Side-chain replacements in a nanobody modelled against a TonB-dependent receptor

The target is a TonB-dependent receptor from Vulcanimicrobium alpinum, possibly a single domain of it: MVLMGAKGCENPNGQGVADFGSVTGRVVDAKSLQPIGAFTVAIGGQSRTVSPAQKGAFSVDKVPAGTQTLTIYAIGYQTYSLPGVVVQKDQTTVVPQDIGIVSTAPQ

The starting binder is a nanobody (VHH): EVQLLESGGGLVQPGGSLRLSCAASGRTSSIDIMAWFRQAPGKERELVSEINRGGDTNYADSVKGRFTISRDNSKNTLYLQMNSLKPEDTAVYYCNARRLERNGNLAYWGQGTLVTVSS

The two are predicted to dock like this:
Amino acid sequence: MVLMGAKGCENPNGQGVADFGSVTGRVVDAKSLQPIGAFTVAIGGQSRTVSPAQKGAFSVDKVPAGTQTLTIYAIGYQTYSLPGVVVQKDQTTVVPQDIGIVSTAPQ
Amino acid sequence: EVQLLESGGGLVQPGGSLRLSCAASGRTSSIDIMAWFRQAPGKERELVSEINRGGDTNYADSVKGRFTISRDNSKNTLYLQMNSLKPEDTAVYYCNARRLERNGNLAYWGQGTLVTVSS
Repeated sequence: MVLMGAKGCENPNGQGVADFGSVTGRVVDAKSLQPIGAFTVAIGGQSRTVSPAQKGAFSVDKVPAGTQTLTIYAIGYQTYSLPGVVVQKDQTTVVPQDIGIVSTAPQ
Repeated sequence: EVQLLESGGGLVQPGGSLRLSCAASGRTSSIDIMAWFRQAPGKERELVSEINRGGDTNYADSVKGRFTISRDNSKNTLYLQMNSLKPEDTAVYYCNARRLERNGNLAYWGQGTLVTVSS
């Protein structure tokens, strides 16, 4: 499904080709500002589960171009959403801030 | 966006003093909390002190009575006055700024400035 991709990409199904980029960033505990363990990043219909080995760093590829909302899910944390992430074709968008998410457990 | 630039680190003898500065630029009006963190070799980064919009301060127990955080809003600059320095205070000191959000925050970091306390 894709007809014509900007920048020379063609989908054999003849449907329009959406432009895609990548998004990277880092997720931490909002109180300690330390990396958290496992979490899931969702953006533009893409989803990635990130292991503790990445020390809070995430990368999501093939995100549709445009203004997207990035959402973080992690066991023991409130769901957090960051709107206004601008994704451009063939570029990596870096979220420059550490994204601090709030534990659901009493501190 | 917010950019943070630390300065004032250096080598000092035990019992000495240093004053760290952190110049903030960009959209500084969105910042709710500014702080100093430090990271000693082989250790995790830890909070040293923080100050909110209202001027309320908080300090790690290990630095109370020796360190004073302050800010100059006209210069968008955060300070840390460090007195009676000990070898245990040796670390890279980082400026941190946070914008509080519903269910989270967005944190900005400086590059760090090294403080070494040694004879």

The site comprises target strand residues Val28, Tyr80 to Pro83, Ile99, Gly100 and Val102, and loop residues Ala30, Lys31, Leu33, Gln78, Thr79, Gln97 and Asp98. The starting binder meets it mainly through CDR3, where Asn105 and Ala107 form backbone-to-backbone hydrogen bonds with target Gly100 and Asp98, respectively. Binder framework residues Phe37 and Trp109 rest against target Leu33. Numbering is sequential along each chain and follows no antibody scheme.

All structures and binding outcomes here are computed, so they are plausible estimates and not measurements. Each trial modifies the best design so far, called the incumbent. Every replacement is in the binder's CDR3.

In trial 1, Leu106Phe with Ala107Leu severely compromises predicted affinity. In the incumbent, Leu106 lies against target Leu82, Gln97 and Ile99, beside the backbone pairing made by Ala107. The variant cannot be placed reliably. Added bulk may disturb that pairing, though the replacements cannot be judged separately.

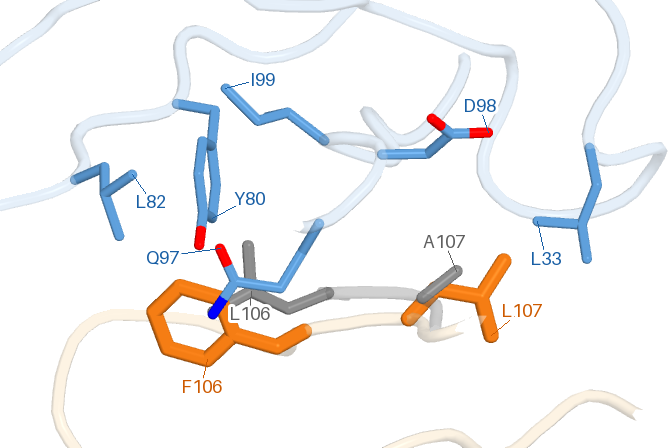
Leu106Phe and Ala107Leu on the incumbent's pose near target Leu33, Leu82 and Gln97, with old side chains gray, new ones orange and target residues blue. Only one of the repeated predictions is pictured each time, with dashes for its possible hydrogen bonds; the text goes by what most predictions agree on, which may be fewer bonds.

Trial 2 scores Asn103Val against the incumbent, and its modelled binding is judged far worse. Asn103 rests on target Gln78, whereas the valine variant has no dependable pose. A branched, nonpolar side chain may be a poor partner for the glutamine amide, or may strain the loop.

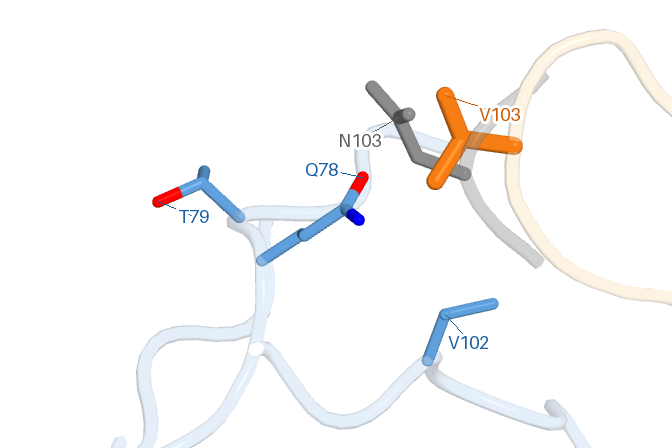
Asn103Val on the incumbent's pose, beside target Gln78 and Thr79.

With Asn96Trp and Gly104Ile in trial 3, predicted binding comes out much weaker. Binder Asn96 only grazes target Leu33, and Gly104 sits lightly against target Tyr80 and Gly100 to Val102. Enlarging both leaves the complex uncertain, so sparse contact need not signal room to fill.

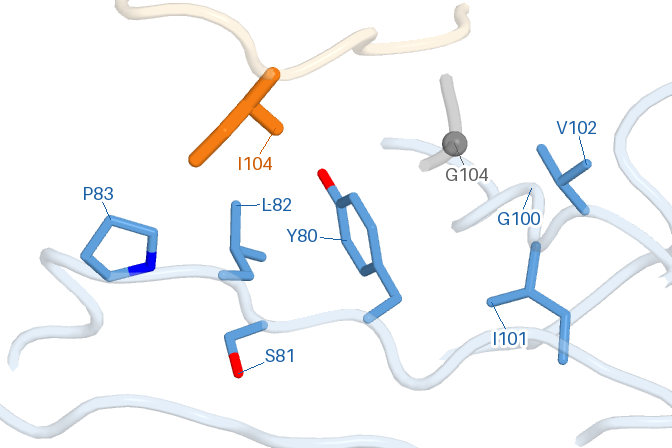
Gly104Ile on the incumbent's pose, near target Tyr80, Leu82 and Val102.

Trial 4, Asn103Asp with Gly104Ala, is a probable large impairment of binding. These modest changes put a charge beside target Gln78 and a methyl group near target Tyr80, yet no convincing pose results. Either could be responsible.

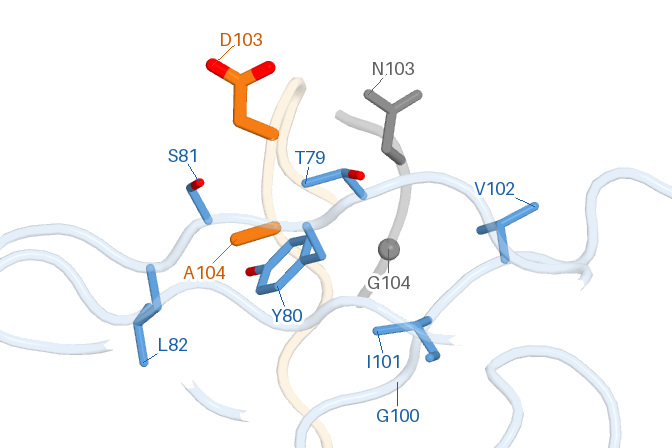
Asn103Asp and Gly104Ala on the incumbent's pose, near target Thr79, Tyr80 and Val102.

For Arg98Asn with Tyr108Gln in trial 5, the computed effect on binding is strongly unfavorable. Binder Arg98 lies against target Leu33, while Tyr108 both covers and hydrogen-bonds to target Gln97. The variant has no reliable placement, perhaps because the smaller amides offer less packing surface.

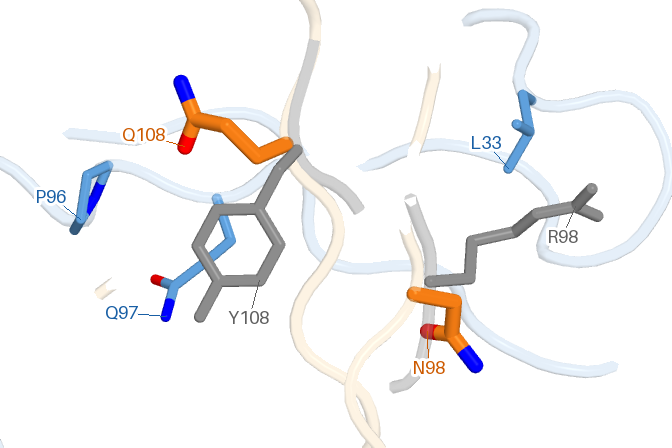
Arg98Asn and Tyr108Gln on the incumbent's pose, with target Leu33 and Gln97.

In trial 6, Gly104Gln sharply lowers predicted affinity. The glycine's light contact around target Tyr80 and Gly100 gives way to an undetermined pose. This lone replacement suggests that the loop needs glycine's small size or its unusual backbone freedom.

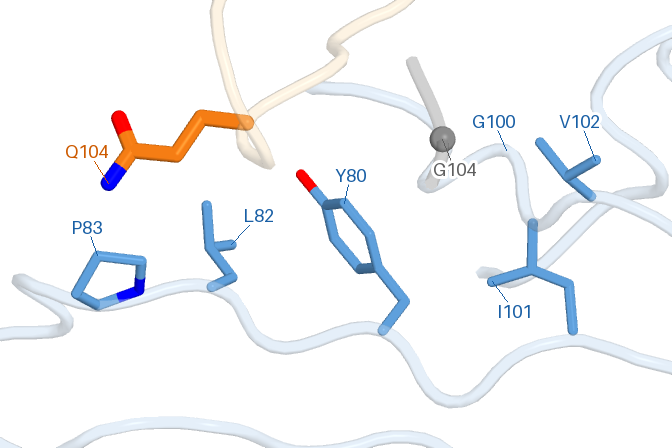
Gly104Gln on the incumbent's pose, near target Tyr80, Gly100 and Val102.

Trial 7 tests Ala107Val, whose modelled binding is judged better. Valine keeps the backbone bond to target Asp98 and adds packing against that residue and target Leu33. Its compact, branched side chain suits an extended backbone and a neighboring leucine, which plausibly explains the gain. Binder Glu101 also gains a hydrogen bond to target Tyr80. Binder Arg45 and Tyr108 lose theirs to target Gln34 and Gln97, respectively, and binder Leu106 leaves target Ile99. This variant becomes the incumbent.

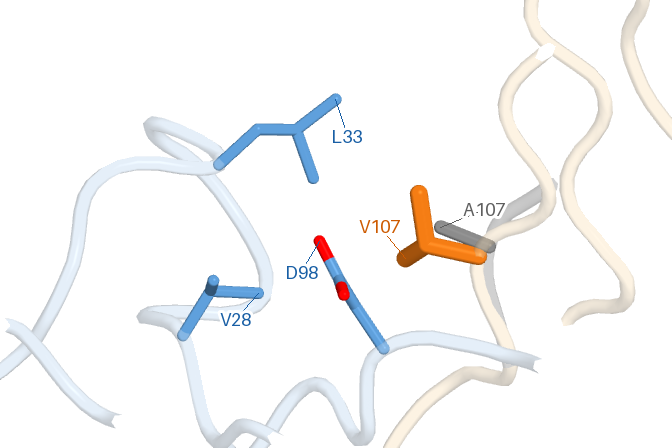
Ala107Val with target Val28, Leu33 and Asp98.

With Asn105Tyr and Tyr108Phe in trial 8, predicted binding comes out far stronger. Tyr105 gives up the asparagine's hydrogen bond to the target Ala30 backbone, but spans target Ala30 and Val102, small nonpolar residues suited to an aromatic ring. The pairing with target Gly100 persists, and Phe108 still covers target Gln97. Binder Arg98 now hydrogen-bonds to the backbone of target Ala30 and Lys31, and binder Asn103 to target Gln78, while the bonds from binder Glu101 to target Tyr80 and binder Trp109 to target Asp98 disappear. The trial does not separate the replacements, and both are carried forward.

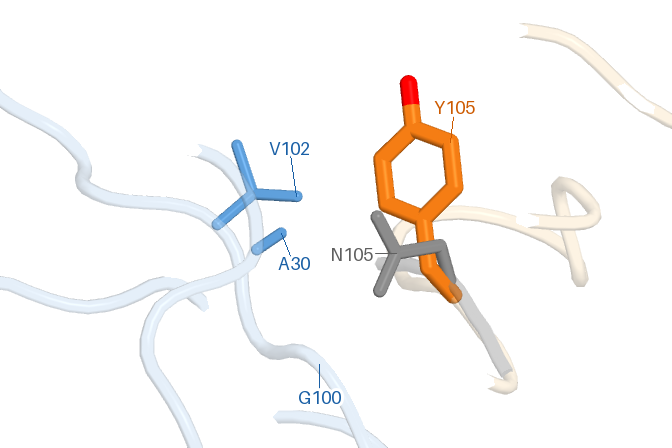
Asn105Tyr with target Ala30, Gly100 and Val102.

Trial 9, Tyr105His with Leu106Ile, probably impairs binding greatly. Histidine retains target Ala30 and the backbone pairing, but its smaller ring misses target Val102. Isoleucine keeps target Gln97 and loses target Leu82. Nonpolar contact thus shrinks at both positions, and this trial alone cannot assign the cost.

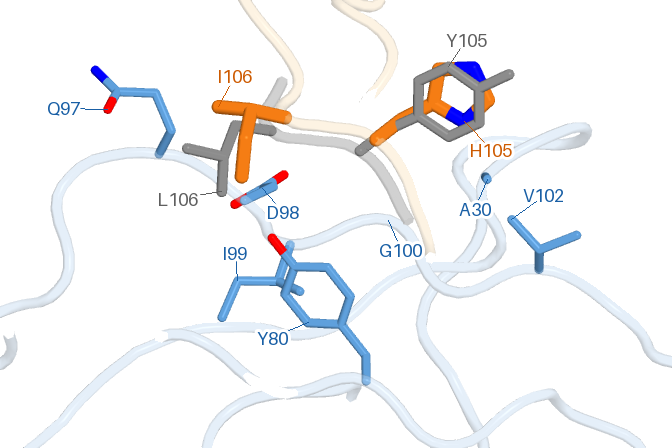
Tyr105His and Leu106Ile with target Ala30, Gln97 and Val102.

For Gly104Leu in trial 10, the computed effect on binding is highly unfavorable. Leucine packs against target Tyr80, Leu82 and Ile99, far more substantial contact than glycine makes. However, binder Asn103 loses its hydrogen bond to target Gln78 and now leans on target Tyr80. The new packing seems to come at the expense of the loop's preferred shape.

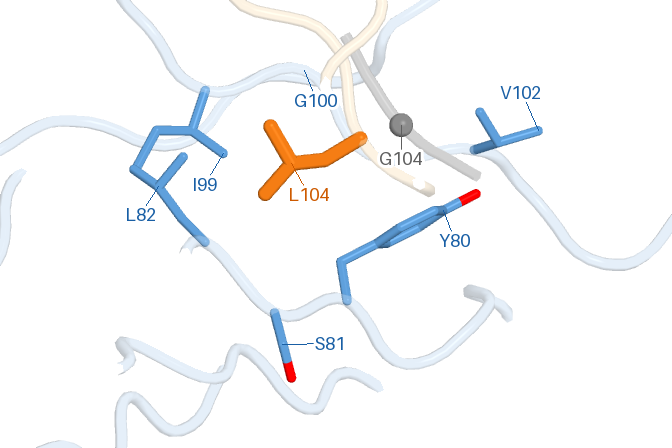
Gly104Leu with target Tyr80, Leu82 and Ile99.

In trial 11, Arg98Lys greatly weakens predicted affinity. Lysine preserves the charge, the packing on target Leu33 and the bond to the target Ala30 backbone, but not the bond to target Lys31. The link from binder Asn103 to target Gln78 also goes. Arginine's broad guanidinium group can bridge neighboring backbone carbonyls, which lysine's amine apparently cannot do here.

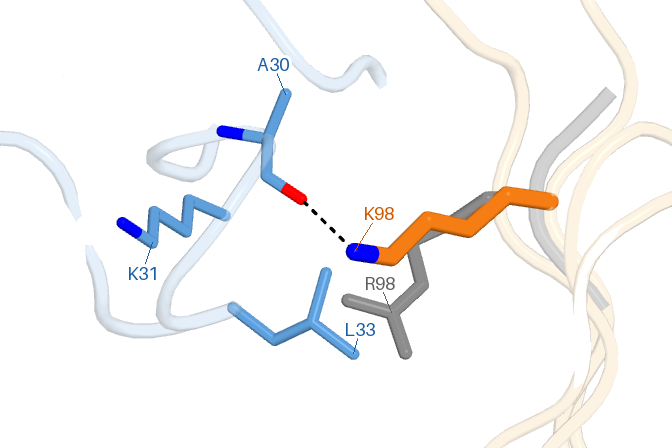
Arg98Lys with target Ala30, Lys31 and Leu33.

Trial 12 combines Arg102Asn and Tyr105Leu, and modelled binding is judged much worse. Arg102 lies against target Pro83, whereas asparagine only brushes target Tyr80. Leu105 touches target Ala30 and Gly100 but not Val102. Binder Arg98 and Asn103 lose their hydrogen bonds to the target, and renewed contacts from binder Glu101 and Trp109 evidently do not compensate.

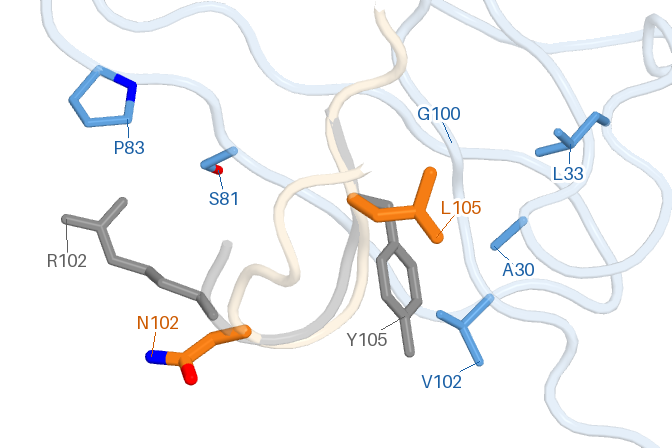
Arg102Asn and Tyr105Leu with target Ala30, Pro83 and Val102.

With Tyr105Leu alone in trial 13, predicted binding again comes out far weaker. Contact with target Val102 and the hydrogen bonds of binder Arg98 and Asn103 are lost as before, although binder Glu101 and Trp109 regain theirs. Leucine is therefore enough to cause a large drop, leaving the effect of Arg102Asn unknown. Hydrophobicity alone does not seem to substitute for the ring's reach.

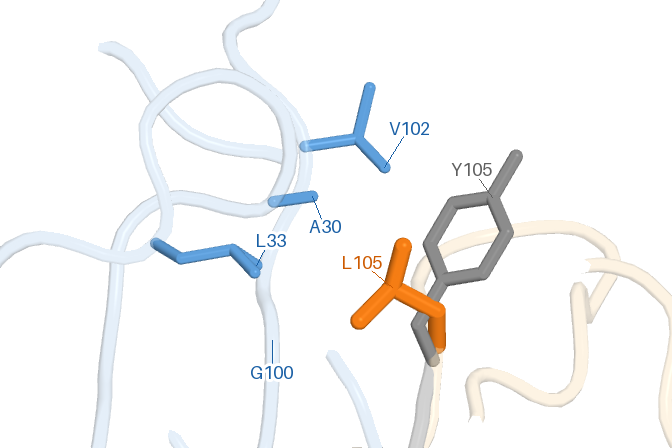
Tyr105Leu with target Ala30, Gly100 and Val102.

Trial 14, Leu106Ser, is a probable impairment of binding, though a milder one. Serine still touches target Gln97 but not Leu82, and binder Asn103 loses its hydrogen bonds to target Gln78 and the target Thr79 backbone. A small polar residue may support this stretch of the loop less well than an aliphatic one.

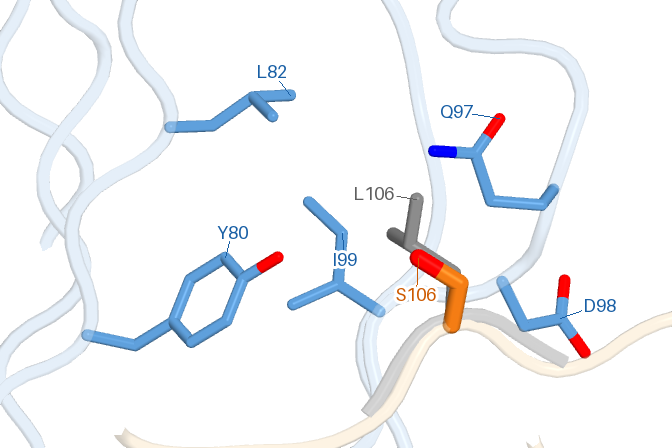
Leu106Ser with target Leu82, Gln97 and Ile99.

For Gly104Glu in trial 15, the computed effect on binding is strongly unfavorable. Glycine just reaches target Tyr80, Gly100 and Val102, while the glutamate variant has no credible pose. Charge is ill suited to these largely nonpolar surroundings, but neutral replacements also fare badly, pointing again to size or backbone geometry.

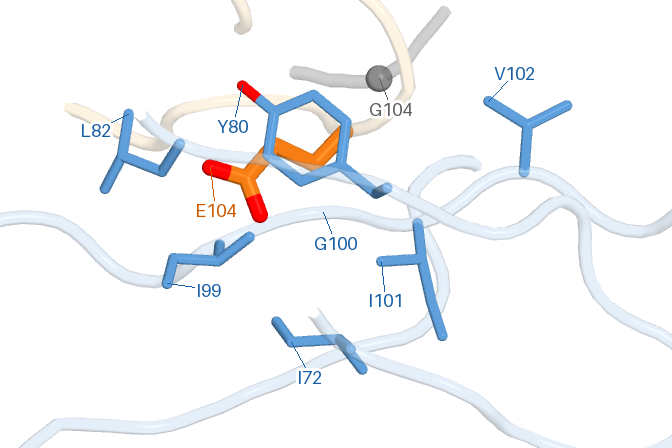
Gly104Glu on the incumbent's pose, near target Tyr80, Leu82 and Ile99.

In trial 16, Tyr105Gln heavily compromises predicted affinity. Glutamine hydrogen-bonds to the target Ala30 backbone, as the original asparagine does, but misses target Val102. As with leucine, binder Glu101 and Trp109 regain hydrogen bonds while Arg98 and Asn103 lose theirs. The recurring pattern suggests that the ring helps to position other parts of CDR3.

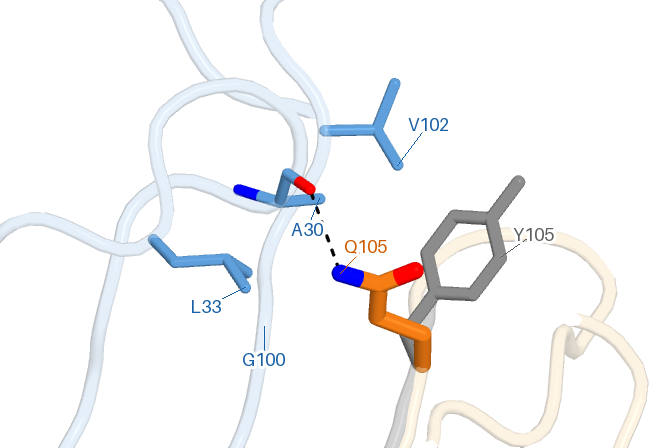
Tyr105Gln with target Ala30, Gly100 and Val102.

Trial 17 pairs Leu106Ile with Phe108Tyr, and modelled binding is judged better. Both residues still pack on target Gln97. Isoleucine loses target Leu82, and the restored tyrosine hydroxyl shows no new bond, so the contacts do not explain the gain. Neither replacement can take sole credit, but in hindsight histidine is the likelier liability in trial 9. Both are carried forward.

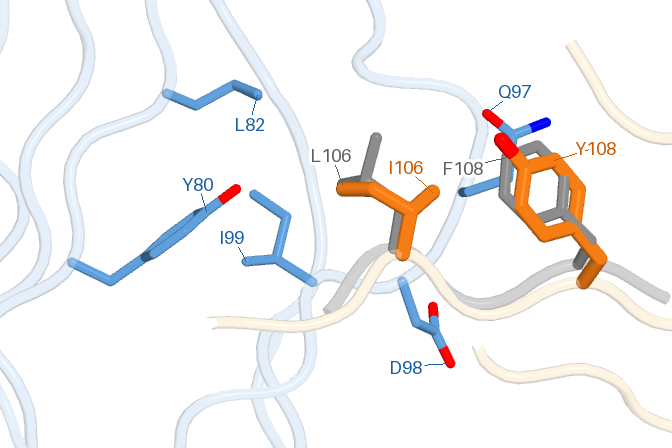
Leu106Ile and Phe108Tyr with target Leu82, Gln97 and Ile99.

With Arg98Tyr and Tyr105Asp in trial 18, predicted binding comes out far weaker. The pair removes the guanidinium that bonds to target Ala30 and Lys31, along with the ring spanning target Ala30 and Val102. No reliable pose remains, consistent with the sensitivity of each position on its own.

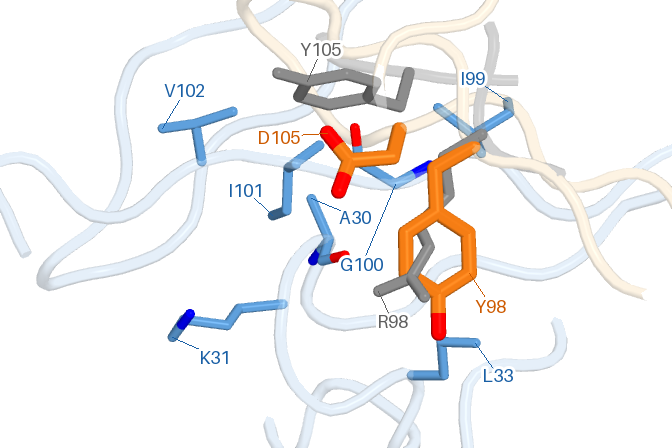
Arg98Tyr and Tyr105Asp on the incumbent's pose, near target Ala30, Lys31 and Val102.

Trial 19, Tyr105Trp, probably impairs binding severely. Tyrosine fits across target Ala30 and Val102, but the tryptophan variant cannot be placed with confidence. Aromatic character is evidently insufficient, and the wider indole may not fit.

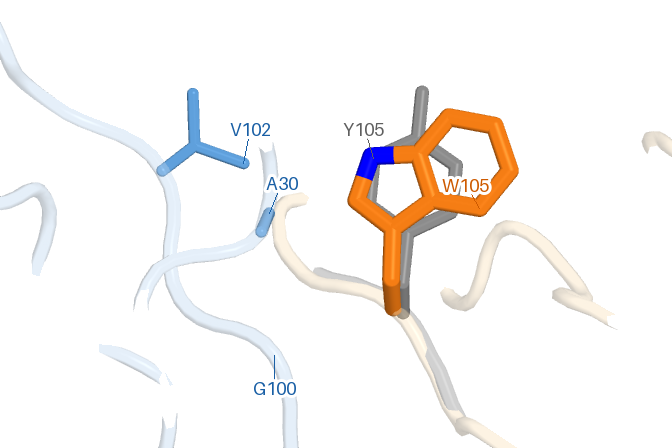
Tyr105Trp with target Ala30, Gly100 and Val102.

The best design overall is that of trial 17, which differs from the start by Asn105Tyr, Leu106Ile and Ala107Val. Its interface is modelled with confidence, and its predicted binding is far better than that of the starting nanobody.

Its sequence is: EVQLLESGGGLVQPGGSLRLSCAASGRTSSIDIMAWFRQAPGKERELVSEINRGGDTNYADSVKGRFTISRDNSKNTLYLQMNSLKPEDTAVYYCNARRLERNGYIVYWGQGTLVTVSS

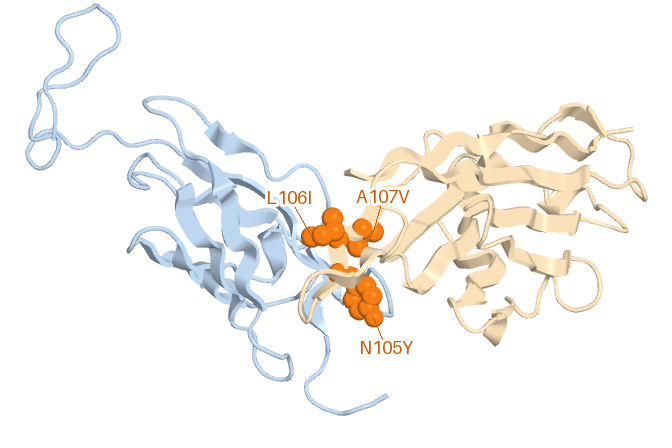
The whole final complex, with the target pale blue, the binder pale orange and side chains that differ from the start as orange spheres.

The predictions favor a CDR3 that pairs its backbone with target Asp98 and Gly100 and carries closely fitted side chains along that stretch. At binder position 105 they favor tyrosine, reaching across target Ala30 and Val102. At 107 they favor valine against target Leu33, which binder Phe37, Arg98 and Trp109 also contact. Target Gln97 is best met by an aliphatic residue at binder 106 and an aromatic one at 108, with isoleucine and tyrosine the preferred combination. The favored polar contacts run from binder Arg98 to the backbone of target Ala30 and Lys31, and from binder Asn103 to target Gln78 and the Thr79 backbone.

The predictions argue against any side chain at binder 104, even one that adds packing, and against lysine at 98, valine at 103, serine at 106, and leucine, glutamine or tryptophan at 105. On this target, they favor an exact fit and an undisturbed loop over added bulk or merely similar chemistry.